The starting design was a 93-residue minibinder that rested three helices and an N-terminal loop against its target, a putative zinc ribbon domain-containing protein. All structures and binding outcomes described here were computed, not measured.

Target sequence: MEIAHRCQSCGMPLGTGFYGSDEAEKDVSDYCRFCFQQGEFTNKDLTLEQMIQTSVDHMKKELHFSEEKAKELTQTTIPHLKRWKK

Starting binder sequence: NSFLSGFSKAERLAYQFSITLNLVLMMIENGEDFDREEILDRLVDLGTRVILESKRLFLQFIESAYNNFEDKEAKKFTLRLKRKTIEKAKALQ

Predicted starting complex, target first:
Amino acid sequence: MEIAHRCQSCGMPLGTGFYGSDEAEKDVSDYCRFCFQQGEFTNKDLTLEQMIQTSVDHMKKELHFSEEKAKELTQTTIPHLKRWKK
Amino acid sequence: NSFLSGFSKAERLAYQFSITLNLVLMMIENGEDFDREEILDRLVDLGTRVILESKRLFLQFIESAYNNFEDKEAKKFTLRLKRKTIEKAKALQ
Repeated sequence: MEIAHRCQSCGMPLGTGFYGSDEAEKDVSDYCRFCFQQGEFTNKDLTLEQMIQTSVDHMKKELHFSEEKAKELTQTTIPHLKRWKK
Repeated sequence: NSFLSGFSKAERLAYQFSITLNLVLMMIENGEDFDREEILDRLVDLGTRVILESKRLFLQFIESAYNNFEDKEAKKFTLRLKRKTIEKAKALQ
């Protein structure tokens, strides 16, 4: 349900205006514009742990979630995204 | 170090707004208990910062969030957020 239309790097919902781009500047279906541009990840060195921690920090700062809540939401979704799967 | 290094201020704010809104809409769909008015006010503040940089990006991300959630309460929240944010941004002009 929630996975079908999400950036496979950061979990952001995808839709018109959110898609990343291939080398020909055409929209790609799997990644958002912040994670994937011109056929490449915008930060190739980003690790799974770094992606998770960035999301946790954001939820704590902006939504005032506890670390436990933020980790629950991120650790149940982000590791299963295409970029981070083995 | 920054995941979003190389992006403009407008793009970084829009990303923060968009991922925050998405998470809140997921919580609404899942029936989670939280202070919706407090969170709405936080999102209005973030969205106002996005509008002041680019109203076009704000509207794009609102429309995308609206379309990505079929839950009626999530859609109502998104529309209420859009209205309040536009009203607040107009008051600052």

Helix 1 supplied much of the interface, running from the binder's Glu11, paired with target Arg33, through Tyr15 and Ile19 on target Met12, to Leu23 and Met27 on target Met59 and Phe65. The binder's N-terminal loop gathered around target Phe34 and Cys35. Helix 2 lay along the target from Glu62 to His64, and helix 3 covered the target loop bearing Pro13 and Phe18. Each design was built from the best one so far, called the reference, and compared with it.

The M27V and L57Q substitutions together were predicted to be neutral for affinity. In helix 1, Val27 kept the methionine's contact with target Phe65 and added Leu73. In helix 3, Gln57 met target Phe18, where leucine had only grazed Arg33. Losses elsewhere, including binder Phe61's contact with target Phe34, may have offset these additions. The start remained the reference.

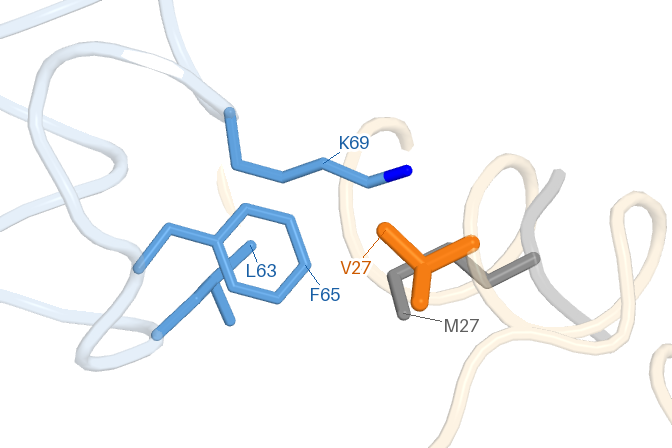
M27V near target Leu63, Phe65 and Lys69, with the old side chain in gray, the new one in orange and target residues in blue. The close-ups each come from a single predicted structure, whose polar contacts are dashed; a bond that most other predictions lack is treated as absent in the text.

When the N22D design was assessed, it was predicted to bind about as strongly as the reference. This helix 1 residue stayed against target Pro13, while its hydrogen bond to target Arg6 became a salt bridge. The added attraction may have been cancelled by the cost of stripping water from a charged group.

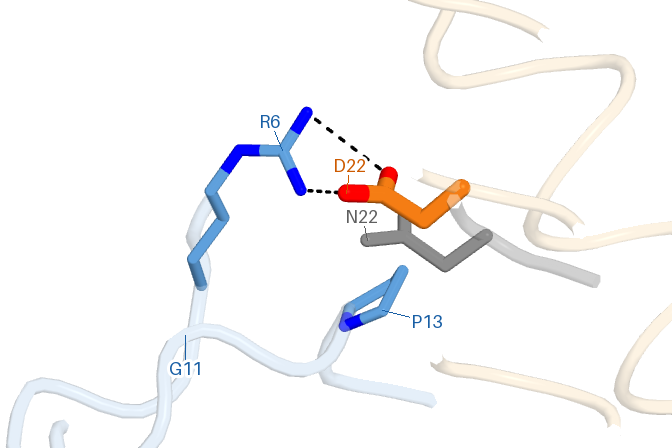
N22D beside target Arg6, Gly11 and Pro13.

Put simply, S2L with S18E made the modelled binder stick less tightly. Loop residue 2, previously without a lasting partner, gained a backbone hydrogen bond to target Asn43. In helix 1, Ser18 had only brushed target Met12, whereas glutamate pressed against Met12 and Phe18. A charge among those greasy side chains was a plausible liability, though neither substitution was tested alone.

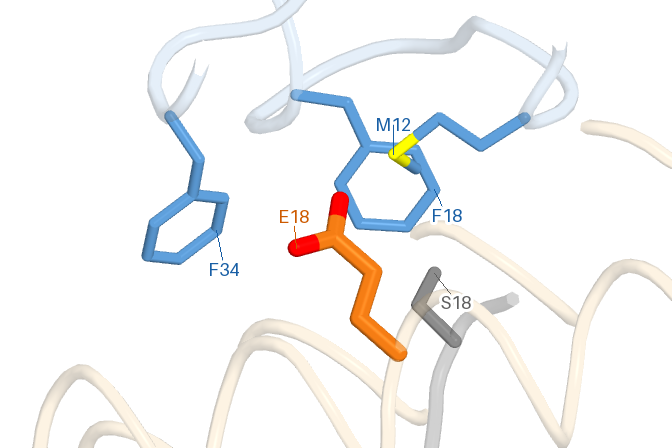
S18E with target Met12, Phe18 and Phe34.

The verdict on L23Y: predicted affinity improved greatly over the reference. From helix 1, leucine had touched target Met59. Tyrosine kept that contact, reached target Leu73 and Thr74, and hydrogen-bonded to Thr77. Its ring probably filled space between target helices while bringing the hydroxyl to a polar partner. Although binder Gln16 and Thr20 lost hydrogen bonds to target His58, this design became the reference.

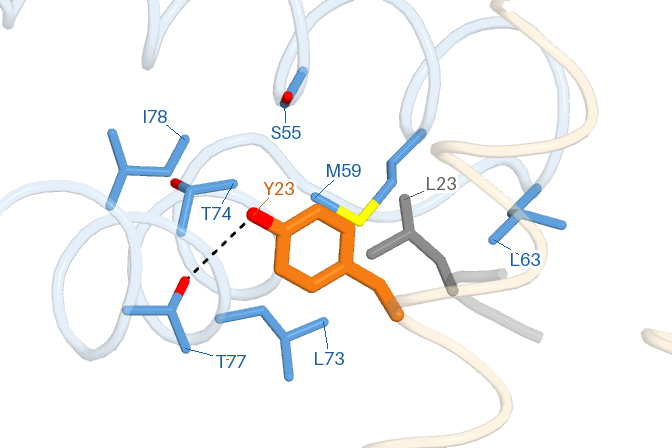
L23Y among target residues including Met59, Leu73, Thr74 and Thr77.

The F7I substitution compromised predicted affinity. Isoleucine still touched target Phe34, as phenylalanine had, but its neighbors in the binder's loop, Phe3 and Leu4, both lost hold of that residue. The ring at position 7 may have organized the whole hydrophobic cluster.

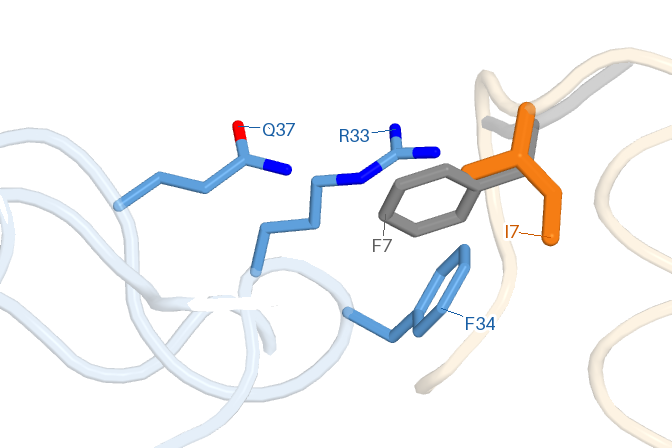
F7I beside target Arg33, Phe34 and Gln37.

With N68F, computed binding stayed put. In helix 3, asparagine had hydrogen-bonded to the target backbone at His5 and Leu14. Phenylalanine gave up those bonds, kept contact with target Ala4, His5 and Pro13, and added Arg6. Binder Ser64 meanwhile formed hydrogen bonds to the backbone of target Pro13 and Leu14, perhaps compensating.

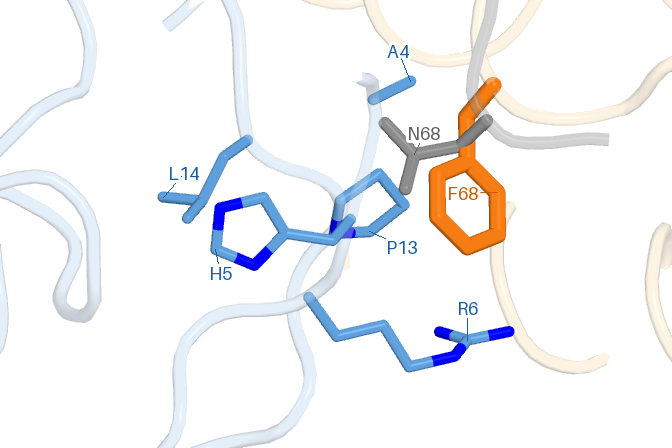
N68F with target Ala4, His5, Arg6, Pro13 and Leu14.

The Y23F and Q60L substitutions together reduced predicted affinity. Phe23 retained the ring's contacts with target Met59, Leu73 and Thr74 but could not hydrogen-bond to Thr77. In helix 3, Leu60 lay against target Phe18, as glutamine had. The missing hydroxyl was the natural suspect, although this pair alone could not establish that.

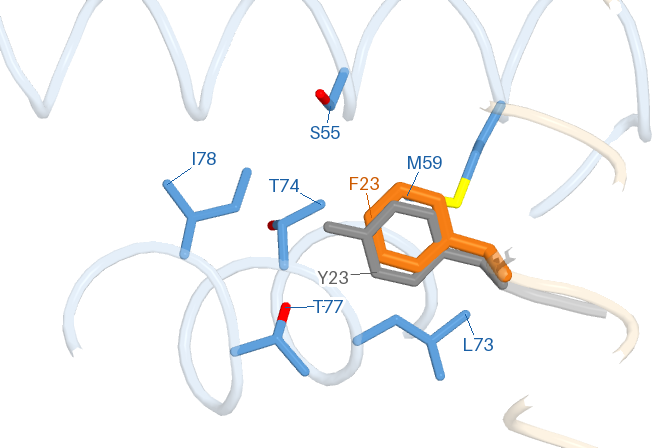
Y23F among target residues including Met59, Leu73, Thr74 and Thr77.

Assessed for binding, the Y15F design was predicted to hold about as strongly as the reference. Either ring at this helix 1 position nestled against target Cys10, Met12 and Phe34. Some surrounding contacts shifted, but here the hydroxyl appeared dispensable.

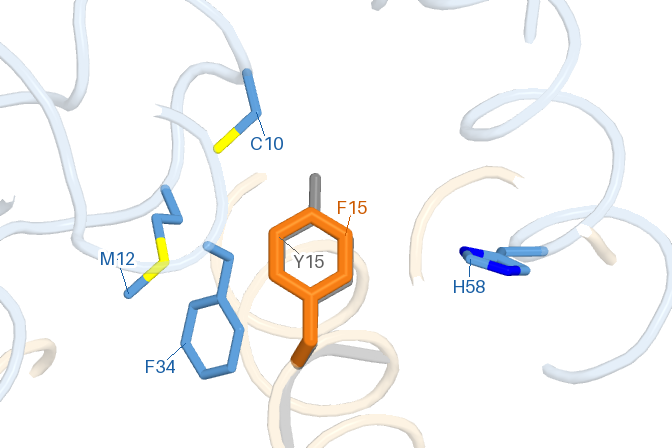
Y15F with target Cys10, Met12, Phe34 and His58.

In short, E11D with S64A made the modelled binder stick more tightly. Asp11 in helix 1 preserved glutamate's salt bridge to target Arg33 and its contact with Phe34, while Ala64 in helix 3 sat on target Pro13, as serine had. The contacts did not explain the gain. Alanine generally favors helices and suits a nonpolar neighbor, but neither substitution could be credited separately. Both were carried into the new reference.

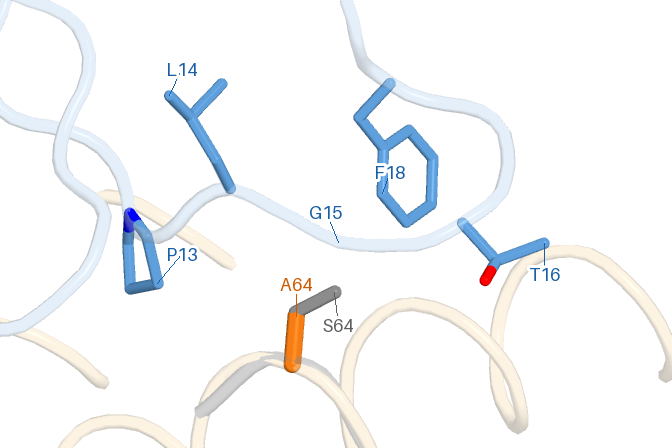
S64A beside target Pro13, Leu14, Gly15, Thr16 and Phe18.

The result for Q60E with A64N: predicted affinity was retained. In helix 3, Glu60 only skimmed the target loop where glutamine had rested on Phe18. Asn64 traded alanine's contact with target Pro13 for Leu14, Gly15 and a hydrogen bond to the backbone of Thr16. These changes may have balanced out, and neither was kept.

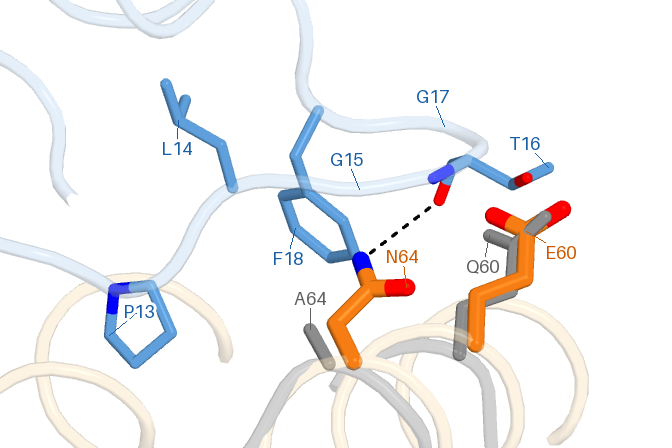
A64N and Q60E along the target stretch from Pro13 to Phe18.

The N22W substitution weakened predicted affinity. Tryptophan spread across target Arg6, Gly11, Pro13 and Thr77, but sacrificed asparagine's hydrogen bond to Arg6. Nearby, binder Ile19 lost target Ser55, and binder Thr20 lost target His58 and Met59, suggesting that the bulky ring disturbed the seating of helix 1.

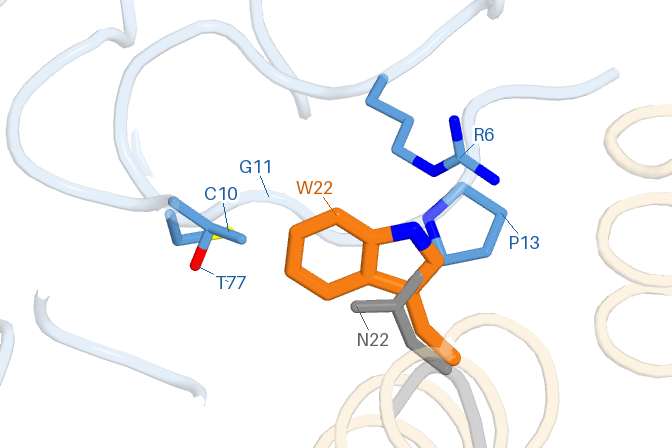
N22W with target Arg6, Cys10, Gly11, Pro13 and Thr77.

What happened with M27Q was that computed binding went down. Glutamine still touched target Phe65 and Leu73, and it hydrogen-bonded to Lys69, which methionine had simply leaned on. That bond apparently did not repay the cost of placing a polar amide on a largely hydrophobic patch.

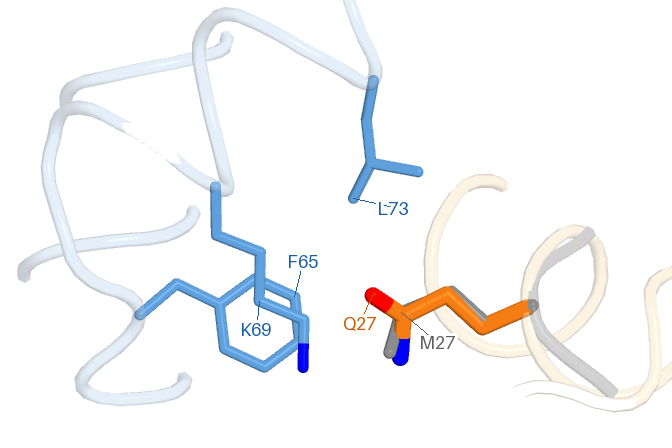
M27Q beside target Phe65, Lys69 and Leu73.

The R49P substitution lowered predicted affinity. Arginine in helix 2 had formed a salt bridge with target Glu62, whereas proline made no lasting target contact. Binder Gln16 also let go of Glu62, though hydrogen bonds to target His58 returned. Proline lacks the backbone NH that a helix relies on, so both the lost charge pair and helix distortion could have contributed.

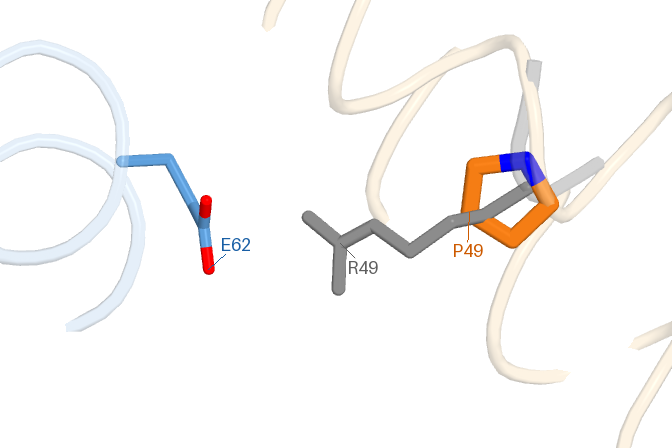
R49P with target Glu62.

On assessment, the F61A design was predicted to bind more strongly than the reference. Phenylalanine in helix 3 had touched target Met12, Phe18 and Phe34, while alanine reached only Phe18. Elsewhere, binder Gln60 gained target Thr16 and binder Ile39 regained target Phe65, while binder Ile19 lost target His58. Removing the ring may have relieved crowding, though the contacts alone did not show why it helped. This design became the reference.

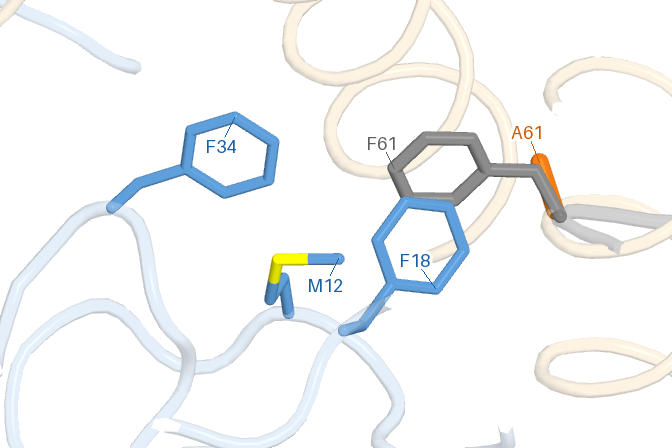
F61A beside target Met12, Phe18 and Phe34.

Put plainly, M27F made the modelled binder stick less tightly. The ring touched the same target residues as methionine: Phe65, Lys69 and Leu73. However, other contacts rearranged, and binder Glu32 came close to the similarly charged target Glu72. A rigid ring may have forced adjustments that flexible methionine avoided.

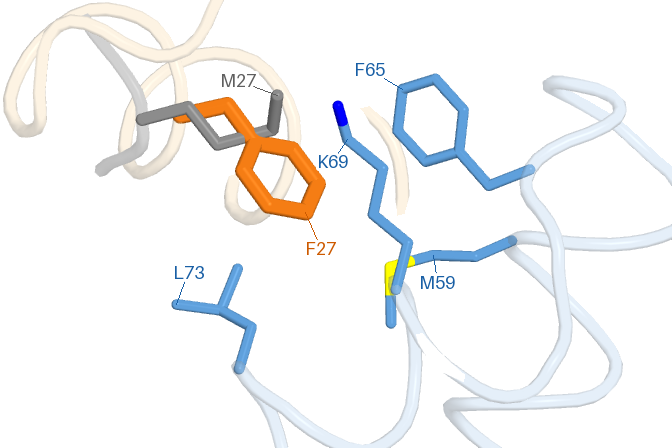
M27F with target Met59, Phe65, Lys69 and Leu73.

The status of Q60L alone: predicted affinity was about unchanged. Leucine rested on target Thr16 and Phe18, just as glutamine had. This pointed to Y23F as the likelier cause of the earlier paired loss, with the caveat that the reference had since changed, including at neighboring position 61.

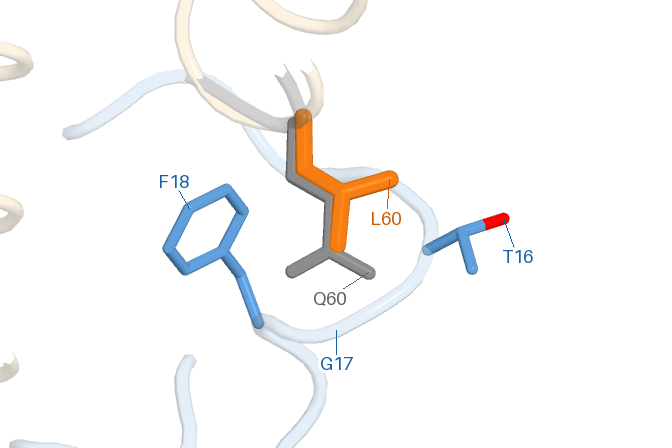
Q60L beside target Thr16, Gly17 and Phe18.

The A65S and N68A substitutions together spared predicted affinity. In helix 3, position 65 only grazed target Pro13 with either side chain. Ala68 kept contact with Pro13 but shed asparagine's hydrogen bonds to target Arg6 and the His5 backbone. As with N68F, the polar contacts here seemed to offer little net benefit.

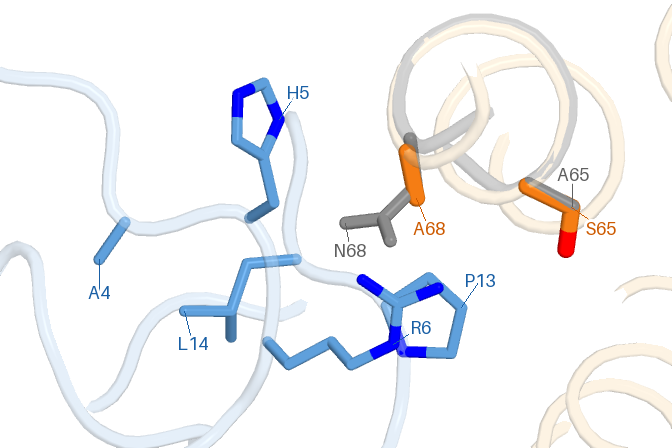
N68A and A65S with target Ala4, His5, Arg6, Pro13 and Leu14.

With I19T, computed binding held roughly steady. The smaller threonine in helix 1 kept isoleucine's contact with target Met12 but no longer reached Ser55. Binder Thr20 and Val24 also lost some contacts, apparently at little cost. The substitution was not carried forward.

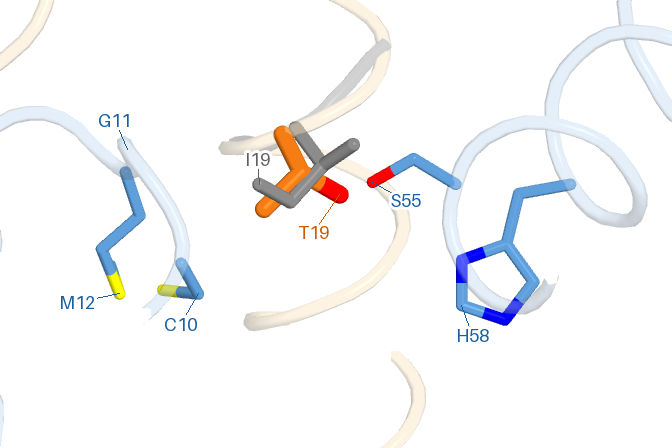
I19T near target Cys10, Gly11, Met12, Ser55 and His58.

The I19Y and L43K substitutions together reduced predicted affinity. Tyr19 kept isoleucine's partners, added target Cys10 and His58, and hydrogen-bonded to Ser55 and the Cys10 backbone. In helix 2, Lys43 scarcely reached target Leu63, on which leucine had rested, and binder Ile39 and Arg49 lost their respective partners, target Phe65 and Glu62. Crowding at position 19, a charge at position 43, or both could have been responsible.

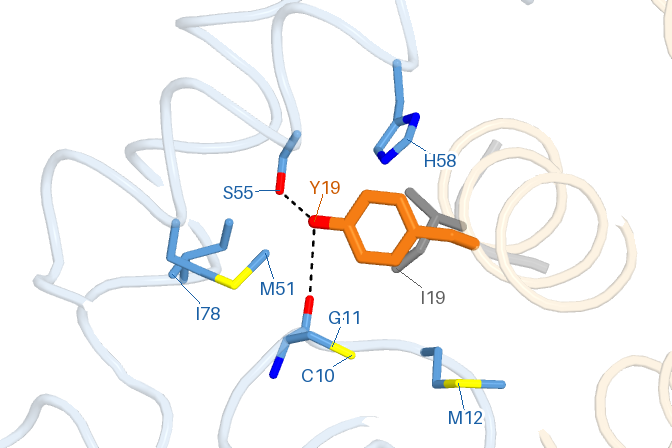
I19Y among target residues including Cys10, Met12, Ser55 and His58.

The best design overall was the one that added F61A to L23Y, E11D and S64A. It was predicted to bind far better than the start, and its interface was modelled with confidence.

Final binder sequence: NSFLSGFSKADRLAYQFSITLNYVLMMIENGEDFDREEILDRLVDLGTRVILESKRLFLQAIEAAYNNFEDKEAKKFTLRLKRKTIEKAKALQ

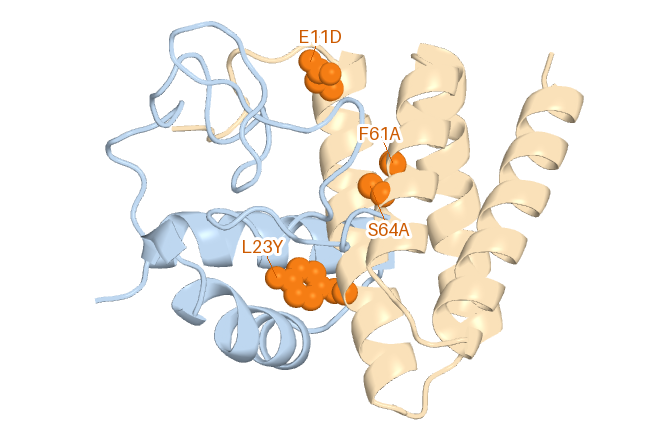
The final complex, with the target in pale blue, the binder in pale orange and side chains that differ from the start as orange spheres.

Above all, the predictions favored a tyrosine at binder position 23, with its ring against target Met59, Leu73 and Thr74 and its hydroxyl reaching Thr77. They also favored phenylalanine at 7 beside target Phe34, a compact asparagine or aspartate at 22 facing target Arg6, methionine over glutamine or phenylalanine at 27, and arginine over proline at 49, opposite target Glu62. Either tyrosine or phenylalanine served at 15. Along helix 3, small side chains did well: alanine at 61 helped on its own, and alanine at 64 was part of a favorable pair with aspartate at 11, which maintained the salt bridge to target Arg33. Binder positions 60 and 68 were tolerant, and 19 accepted threonine.

The predictions argued against bulky rings at binder positions 22 and 27 and against proline at 49. More tentatively, since the evidence came from paired substitutions, they disfavored charges facing hydrophobic target residues at binder positions 18 and 43. Touching more of the target was no guarantee of stronger predicted binding: a larger side chain paid off where there seemed to be room for it, and elsewhere a smaller one could be the better fit.